# A helical minibinder against bacteriohemerythrin

The binder covered a largely hydrophobic surface on bacteriohemerythrin from an Omnitrophica bacterium, made up of two helical stretches, their adjoining loops and the N-terminus. All structures and binding outcomes here came from computation, and none was measured.

Target sequence: MVLYKLDESTTTGIPTIDSQHKELFDRVNNLLMALTLAKGNEEVSNTVNFLESYIKVHLSTEEDFMIKNSYPGYPPHKAAHAVFTNNVLKLKKEFQERGATSNLAVAAKDLVGDWFMNHIRTVDMQYVPFLKDKIK

Starting binder, 65 residues: MSKKEKALIRIDRAYRKRNKKIRKYRKKARKLDKGSEEFKEVKRKLEKLAYDFLDEMDKIQEEAQ

In silico complex, binder last:
């Protein structure tokens, strides 16, 4: 894998969610590229902060849809979101403590990119039959 | 040493090996006219180095599974 690209296996068919998934991975890809191009600490910090802030927006959007539509799988889904939030905190902490290193690139891939890709394929897809006709 | 620890060392080595070259190309690019063919060539070299590292990182992690 060079950069994250979404495909049919990561497509929910819910336009708002699919668009946000794309934006989230665009921001992961931007962080990976900033690291691999040896960009300055400020630019790397900006990409980490943009990624973190967008993740919060996305998770809130999904949870609001689940709550408003009484999705019965919301509690375990929220628990998965808490794990992801903690992963993002670990990434941010790694950057704050050790800066732009190869370990940060590994953390961005393992804790955020790969983790969330699998989350879409396994956990998000569970809400699709329930939510797809209820939201856009 | 575990497979995971060996992979991290290999990834760090691959990362560091190209960092000096990347910084040199970025310094050169800042001095060039952004419309010039030389700037476009330097930009292409930078992108190739970046993509090659990401591919190498993925391959190293895959081998360590």

The binder's first helix ran past the target's Val106, Ser102 and the stretch from Leu35 to Lys39. Its second helix lay against the target's N-terminus, Leu32, Met33, Thr36 and Leu37, and reached Lys109 and Asp110. Each mutant was built on the template, meaning the best design up to that point. Substitutions always refer to the binder.

## Around the target's Thr36

Engineered into the starting design, Asn19→Gln tightened predicted binding. Asn19, in helix 1, had made no steady contact. Glutamine offers the same amide one carbon farther out, and it hydrogen-bonded to the backbone of the target's Thr36, while the binder's Arg18 let go of that residue. The extra reach was a plausible source of the gain, and this mutant became the template.

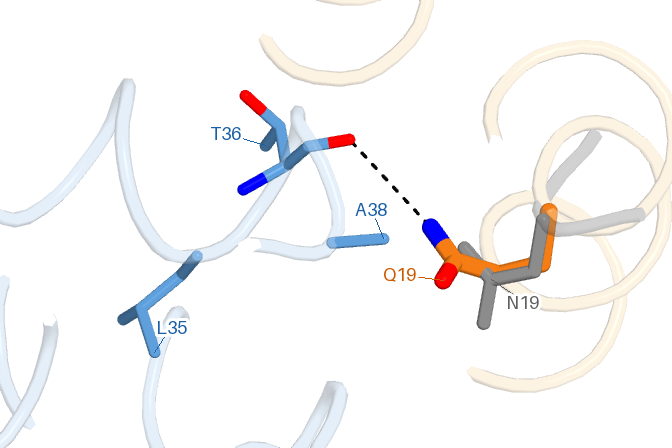
Asn19→Gln beside the target's Leu35, Thr36 and Ala38, with the old side chain gray, the new one orange and target residues blue. These views use one predicted model apiece and draw its polar contacts as dashes; some don't hold up in repeat predictions, and the text doesn't count them.

Following Gln19→Glu and Leu46→Phe, the binder was predicted to bind less tightly. Glu19 lost the bond to the target's Thr36 and only grazed Ala38, although the binder's Arg18 returned to Thr36. Phe46, in helix 2, rested on the target's Leu37 as leucine had. A carboxylate cannot donate a hydrogen bond to a backbone carbonyl, which may have mattered, but the two effects were not separated.

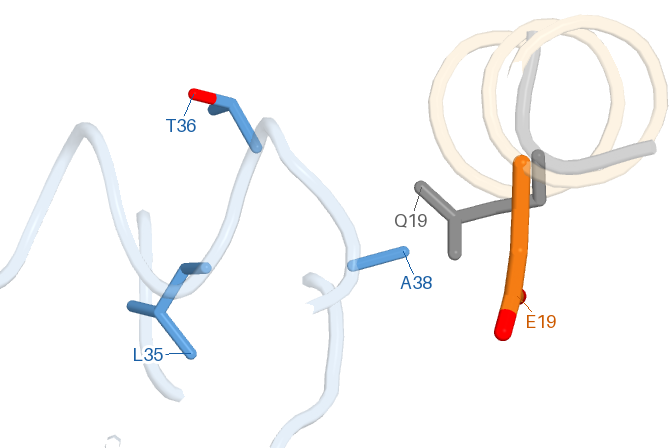
Gln19→Glu with the target's Leu35, Thr36 and Ala38.

Introducing Phe53→Leu and Asp55→Lys, both in helix 2, lowered predicted binding. Leu53 still lay against the target's Thr36, but Lys55 lost aspartate's hydrogen bond to the Met1 backbone. The binder's Gln19, Tyr51 and Met57 also lost contact with Thr36, Met33 and Val106, respectively, suggesting that the fit had loosened well beyond the substituted sites.

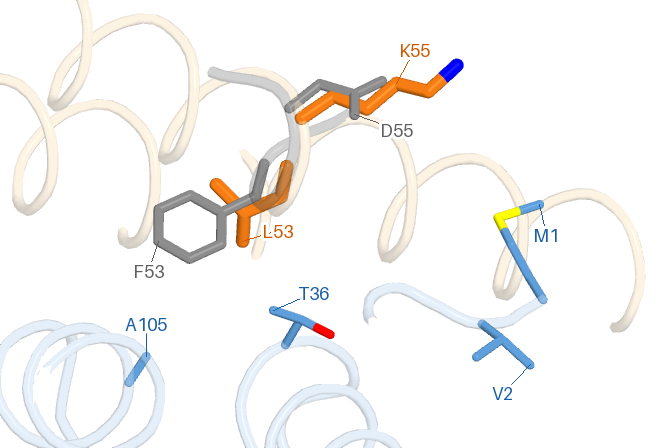
Phe53→Leu and Asp55→Lys with the target's Met1, Val2, Thr36 and Ala105.

## The rim of the interface

Engineered into the template, Asp12→Glu and Tyr51→Ile roughly preserved predicted binding. Glu12, in helix 1, kept the hydrogen bond to the target's Ser102. In helix 2, Tyr51 had spanned the target's Met1, Leu3 and Met33, whereas Ile51 reached only Leu3. A smaller hydrophobic side chain apparently sufficed in this pairing, but with no gain the template stayed as it was.

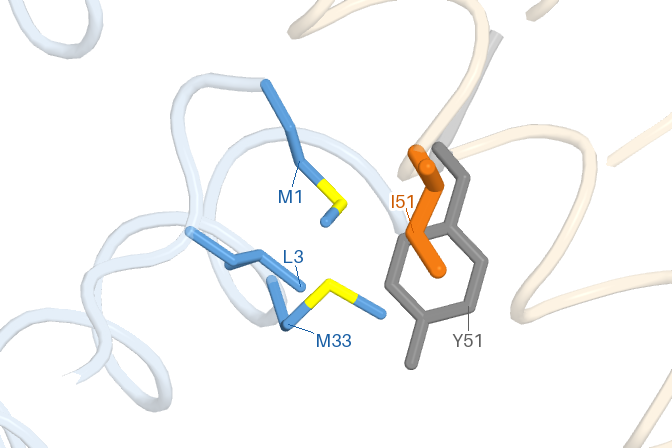
Tyr51→Ile with the target's Met1, Leu3 and Met33.

Following Gln61→Glu, the binder was expected to bind about as tightly as the template. Near the end of helix 2, Gln61 had hydrogen-bonded to the target's Lys109 and Asp110. Glutamate formed a salt bridge with Lys109 but also put its negative charge near Asp110 and Asp114. Attraction and repulsion probably cancelled, and glutamine was retained.

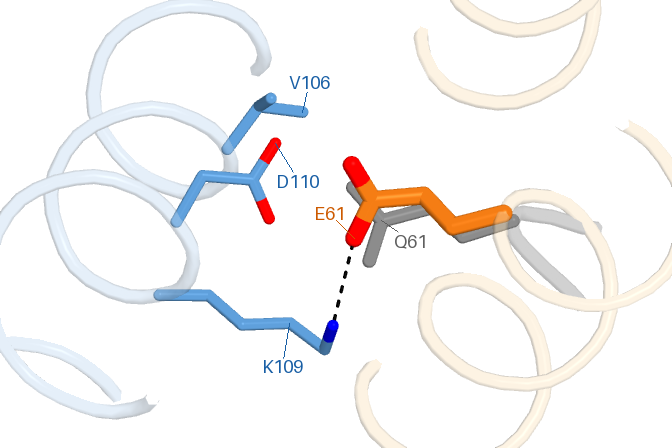
Gln61→Glu with the target's Val106, Lys109 and Asp110.

Introducing Arg26→Gln in helix 1 left predicted binding essentially intact. Both side chains hydrogen-bonded to the backbone of the target's Leu37. Glutamine removed the positive charge next to the target's Lys39, but also gave up packing against that residue. It looked like an even trade, and the template kept arginine.

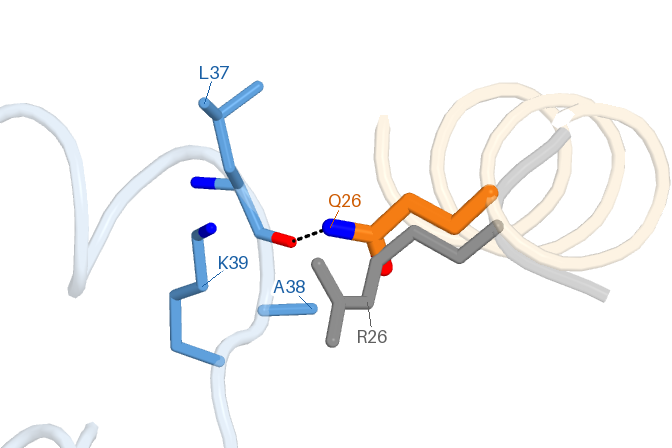
Arg26→Gln with the target's Leu37, Ala38 and Lys39.

Engineered into the template, Asp55→Asn and Gln61→Pro greatly loosened predicted binding. Asn55 kept the bond to the target's Met1 backbone, and the binder's Asp58 gained one there. Pro61, however, held neither Lys109 nor Asp110. The binder also lost Asp58's salt bridge to Lys109, Ile11's packing on Val106 and Gln19's bond to Thr36. Proline lacks the backbone NH that a helix needs, making it the likelier cause, though it was not tested alone.

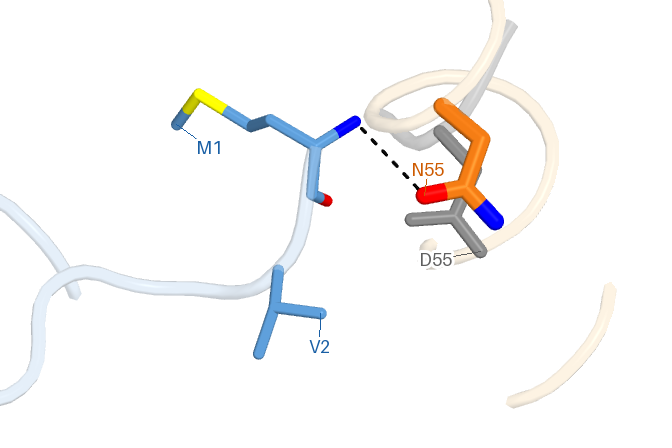
Asp55→Asn with the target's Met1 and Val2.

## Leu37 and the target's N-terminus

Following Ile22→Tyr and Phe53→Glu, the binder was predicted to bind far less tightly. Ile22, in helix 1, and Phe53 had covered the target's Leu37 and Thr36. The mutant adopted a different pose, with Tyr22 against the target's Glu42, Glu43 and Asn46, and Glu53 against Asn46 and Asn49. Added bulk at one packing position and a charge at the other may have made the original site untenable.

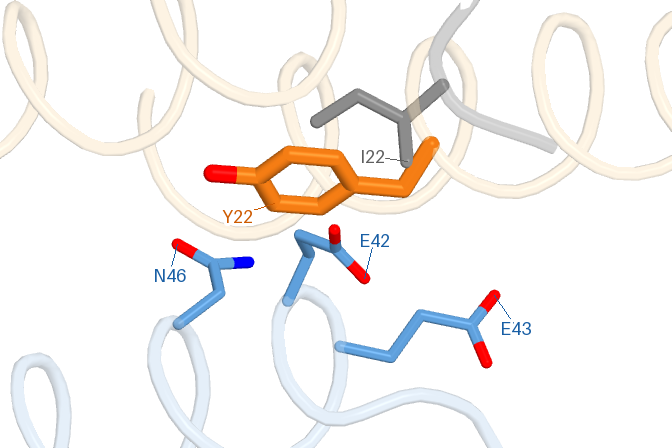
Ile22→Tyr with the target's Glu42, Glu43 and Asn46, the old binder laid onto the new pose.

Introducing Tyr51→Ala and Asp55→Glu sharply lowered predicted binding. Alanine was too short to reach the target's Met1, Leu3 or Met33, and Glu55 did not keep aspartate's bond to the Met1 backbone. Helix 2 thus lost both packing and polar contact at the N-terminus. The earlier tolerance of isoleucine suggested that position 51 needed some hydrophobic bulk, although Glu55 could have contributed to the drop.

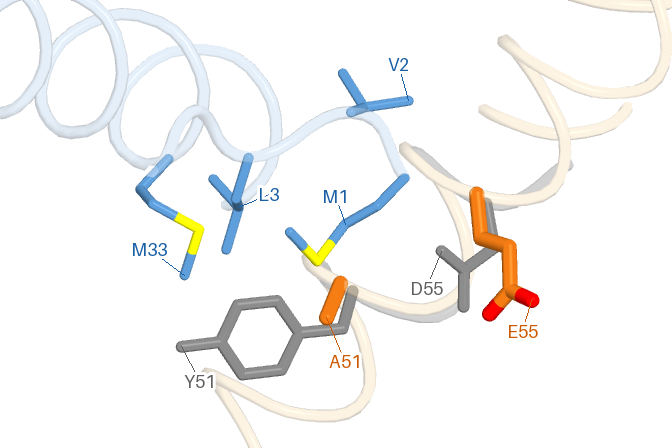
Tyr51→Ala and Asp55→Glu with the target's Met1, Val2, Leu3 and Met33.

Engineered into the template, Ile22→Val and Asp52→Gly tightened predicted binding. Valine, one carbon smaller, packed against the target's Leu37 just as isoleucine had. Position 52, in helix 2, made no steady contact before or after. The contacts did not explain this gain, especially as glycine usually destabilizes a helix. Both substitutions were carried forward in the new template.

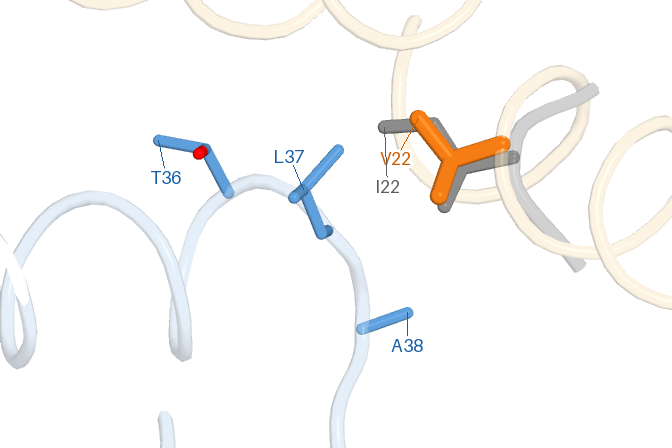
Ile22→Val with the target's Thr36, Leu37 and Ala38.

Following Arg26→Lys and Ala50→Val, the binder was expected to bind less tightly. In this template Arg26 merely sat near the target's Lys39, whereas Lys26 hydrogen-bonded to the backbone of Leu37 and Ala38. Val50, in helix 2, added Thr36 to alanine's contacts with Met33 and Leu37, but the binder's Leu54 lost Thr36. The branched valine may have crowded a snug spot, so new contacts need not mean a better fit.

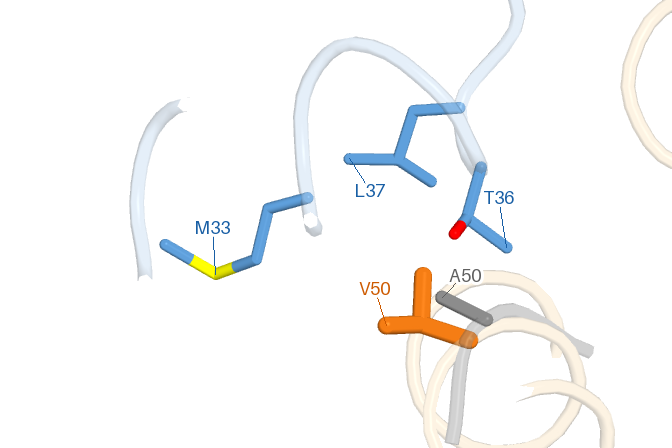
Ala50→Val with the target's Met33, Thr36 and Leu37.

## Val106 and the hydrophobic face

Introducing Ile11→Gln and Gln19→Met, both in helix 1, greatly lowered predicted binding. In the template, Ile11 packed on the target's Val106, and Gln19 now rested against Ala38. The mutant could not be placed reliably on the target, so its contacts could not be read. Replacing a hydrophobic partner of Val106 with a polar amide was a possible cause, but Met19 could not be ruled out.

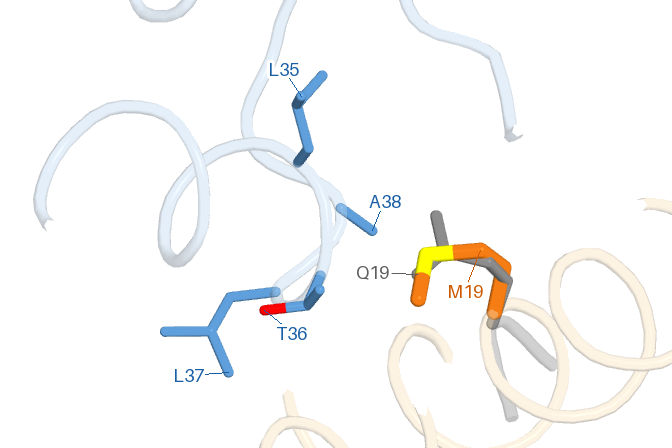
Gln19→Met with the target's Leu35, Thr36, Leu37 and Ala38.

Engineered into the template, Tyr51→Arg and Met57→Ile loosened predicted binding by a wide margin. Arg51 traded the target's Leu3 and Met33 for Met1. Farther along helix 2, Ile57 kept Val106 and Lys109 but missed Ala105. The binder's Leu8 and Gln61 stopped packing on Val106 and Lys109, respectively, and its Asp58 came near the target's like-charged Asp114. A charge at a hydrophobic patch and a shorter, branched replacement for methionine could each have disturbed the fit.

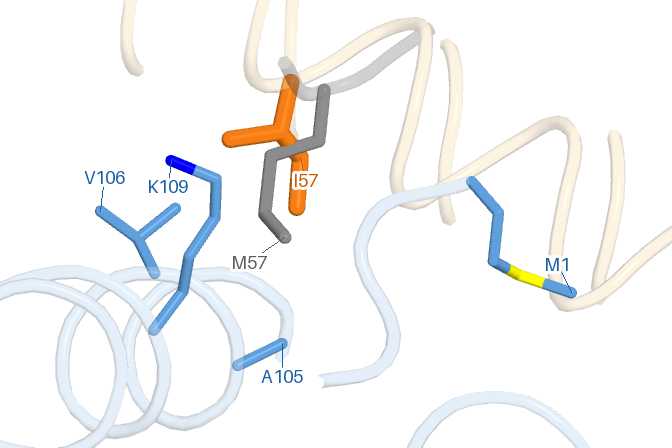
Met57→Ile with the target's Met1, Ala105, Val106 and Lys109.

Following Phe53→Leu and Leu54→Lys, the binder was predicted to bind less tightly. Leu54 had been nestled among the target's Leu3, Leu32 and Thr36, with a backbone hydrogen bond to Met1. The pose shifted, leaving Lys54 near the target's positively charged Lys92 and moving Leu53 from Thr36 to Asn46. The binder's Gln61 also stopped packing on Lys109. The cost of burying a lysine probably contributed, though Leu53 had appeared in a weaker mutant before.

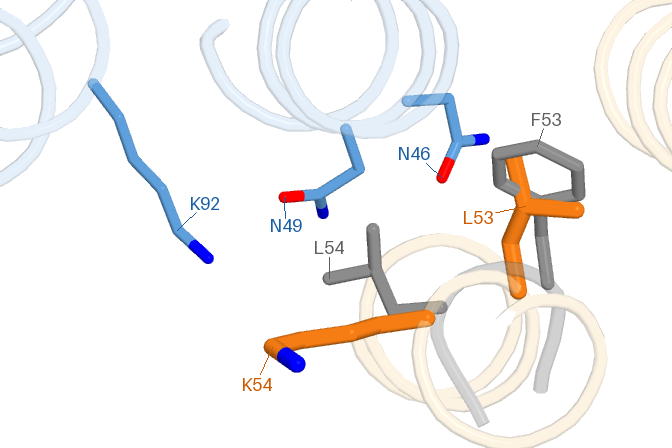
Leu54→Lys and Phe53→Leu with the target's Asn46, Asn49 and Lys92, the old binder laid onto the new pose.

Introducing Leu46→Ile left predicted binding about where it was. Both isomers only brushed the target's Leu37. Elsewhere, the binder's Asp58 picked up the target's Val2 and its Ala50 lost Met33. Position 46 seemed too peripheral for this change in branching to matter, and leucine stayed.

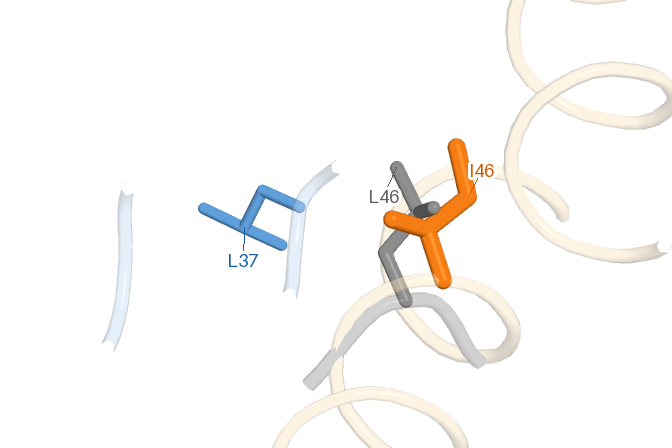
Leu46→Ile with the target's Leu37.

## From Ser102 to Met33 and the flanking residues

Engineered into the template, Asp12→Gly and Tyr15→Glu greatly loosened predicted binding. Asp12 had hydrogen-bonded to the target's Ser102. A helical turn away, Tyr15 had covered Leu35, Thr101 and Ser102 and bonded to the Leu35 backbone. The mutant took another pose, with Gly12 grazing the target's Phe50 and Glu15 lying on Arg27 and Phe50, near the like-charged Glu43. Removing both partners of Ser102 likely left helix 1 poorly anchored.

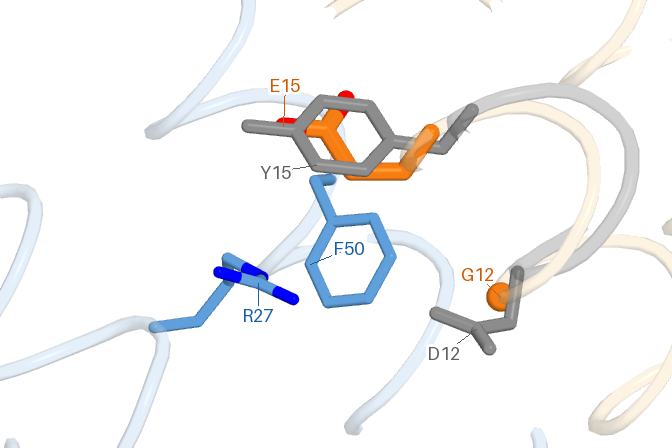
Tyr15→Glu and Asp12→Gly with the target's Arg27 and Phe50, the old binder laid onto the new pose.

Following Tyr15→Phe and Glu47→Tyr, the binder was expected to bind more tightly. Phe15 lacked the hydroxyl that had bonded to the target's Leu35 backbone, yet its ring still covered Leu35, Thr101 and Ser102. In helix 2, Glu47 had made no steady contact, whereas Tyr47 packed against Met33 and Leu37. Covering more hydrophobic surface was a plausible explanation, although neither substitution was tried alone. The pair became part of the template.

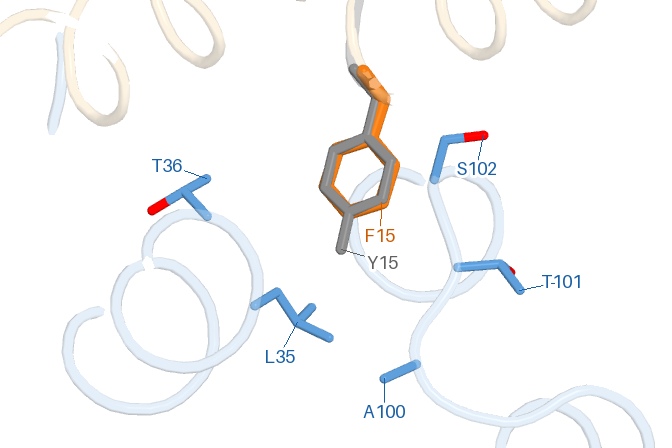
Tyr15→Phe with the target's Leu35, Thr36, Ala100, Thr101 and Ser102.

Introducing Leu46→Asn and Leu54→Phe lowered predicted binding. Asn46 skimmed the target's Leu37 as leucine had. Phe54 kept Leu3, Leu32 and Thr36 but lost Val2, while the binder's Arg23 and Arg26 gained contacts with Ala38. The rigid ring may have fitted this hollow less well than leucine, though asparagine's poor helix propensity could also have counted.

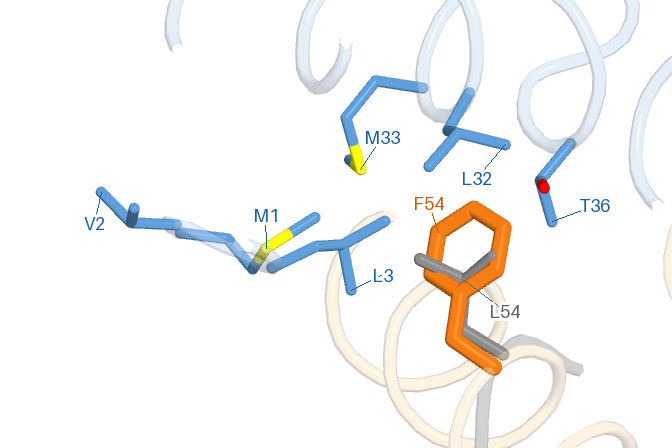
Leu54→Phe with the target's Met1, Val2, Leu3, Leu32, Met33 and Thr36.

Engineered into the template, Arg26→Tyr and Gln61→His loosened predicted binding. Tyr26 removed the charge near the target's Lys39, packed on Leu37 and bonded to its backbone. His61 lay against Lys109 and Asp110 but hydrogen-bonded only to Asp110. Losing glutamine's bond to Lys109 may have outweighed the new contacts, but the individual effects were unresolved, and neither substitution was kept.

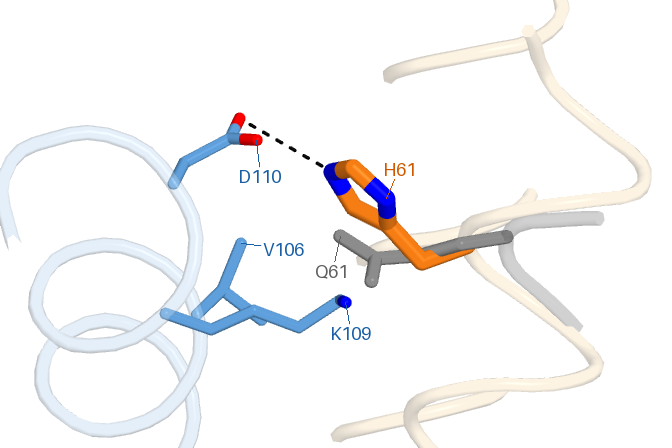
Gln61→His with the target's Val106, Lys109 and Asp110.

## What this target wants from a binder

The best design overall carried Tyr15→Phe, Asn19→Gln, Ile22→Val, Glu47→Tyr and Asp52→Gly. It had a confidently modelled interface and was predicted to bind far better than the starting design.

Final binder: MSKKEKALIRIDRAFRKRQKKVRKYRKKARKLDKGSEEFKEVKRKLYKLAYGFLDEMDKIQEEAQ

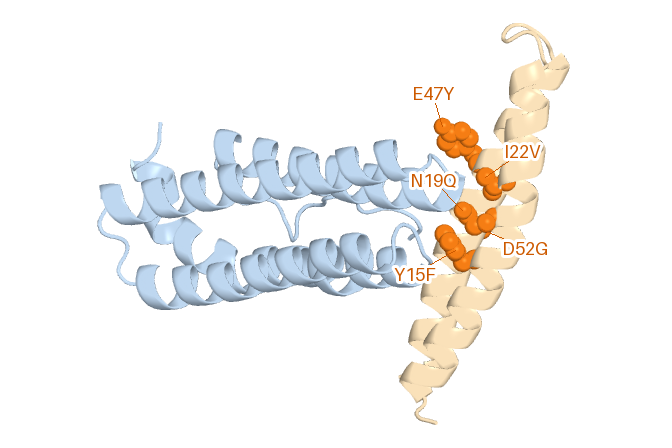
The whole final complex, with the target pale blue, the binder pale orange and the side chains that differ from the start as orange spheres.

The predictions favored a broad hydrophobic face across both helices. In helix 1, the binder's Leu8 and Ile11 covered the target's Val106, an aromatic ring at 15 covered Leu35, Thr101 and Ser102, and a compact valine at 22 met Leu37. In helix 2, Tyr47 and the small Ala50 sat on Met33 and Leu37, and Phe53 on Thr36. Tyrosine or isoleucine at 51 reached Leu3, Leu54 fitted among Val2, Leu3, Leu32 and Thr36, and the flexible Met57 lay across Ala105, Val106 and Lys109.

Around that face, the favored designs had an acidic residue at 12 for the target's Ser102, Asp58 paired with Lys109, and glutamine at 61 bridging Lys109 and Asp110, with glutamate doing about as well. Glutamine beat asparagine at 19, although it made no steady contact in the final model. Positions 26 and 46 tolerated glutamine and isoleucine, respectively.

The predictions argued against charges at binder positions 15, 51, 53 and 54, a polar residue at 11, alanine at 51, extra bulk at 22, 50 or 54, and proline at 61. Every mutant that replaced Asp55 also fared worse. These warnings came from paired substitutions, so each is less certain than the outcome of the mutant as a whole.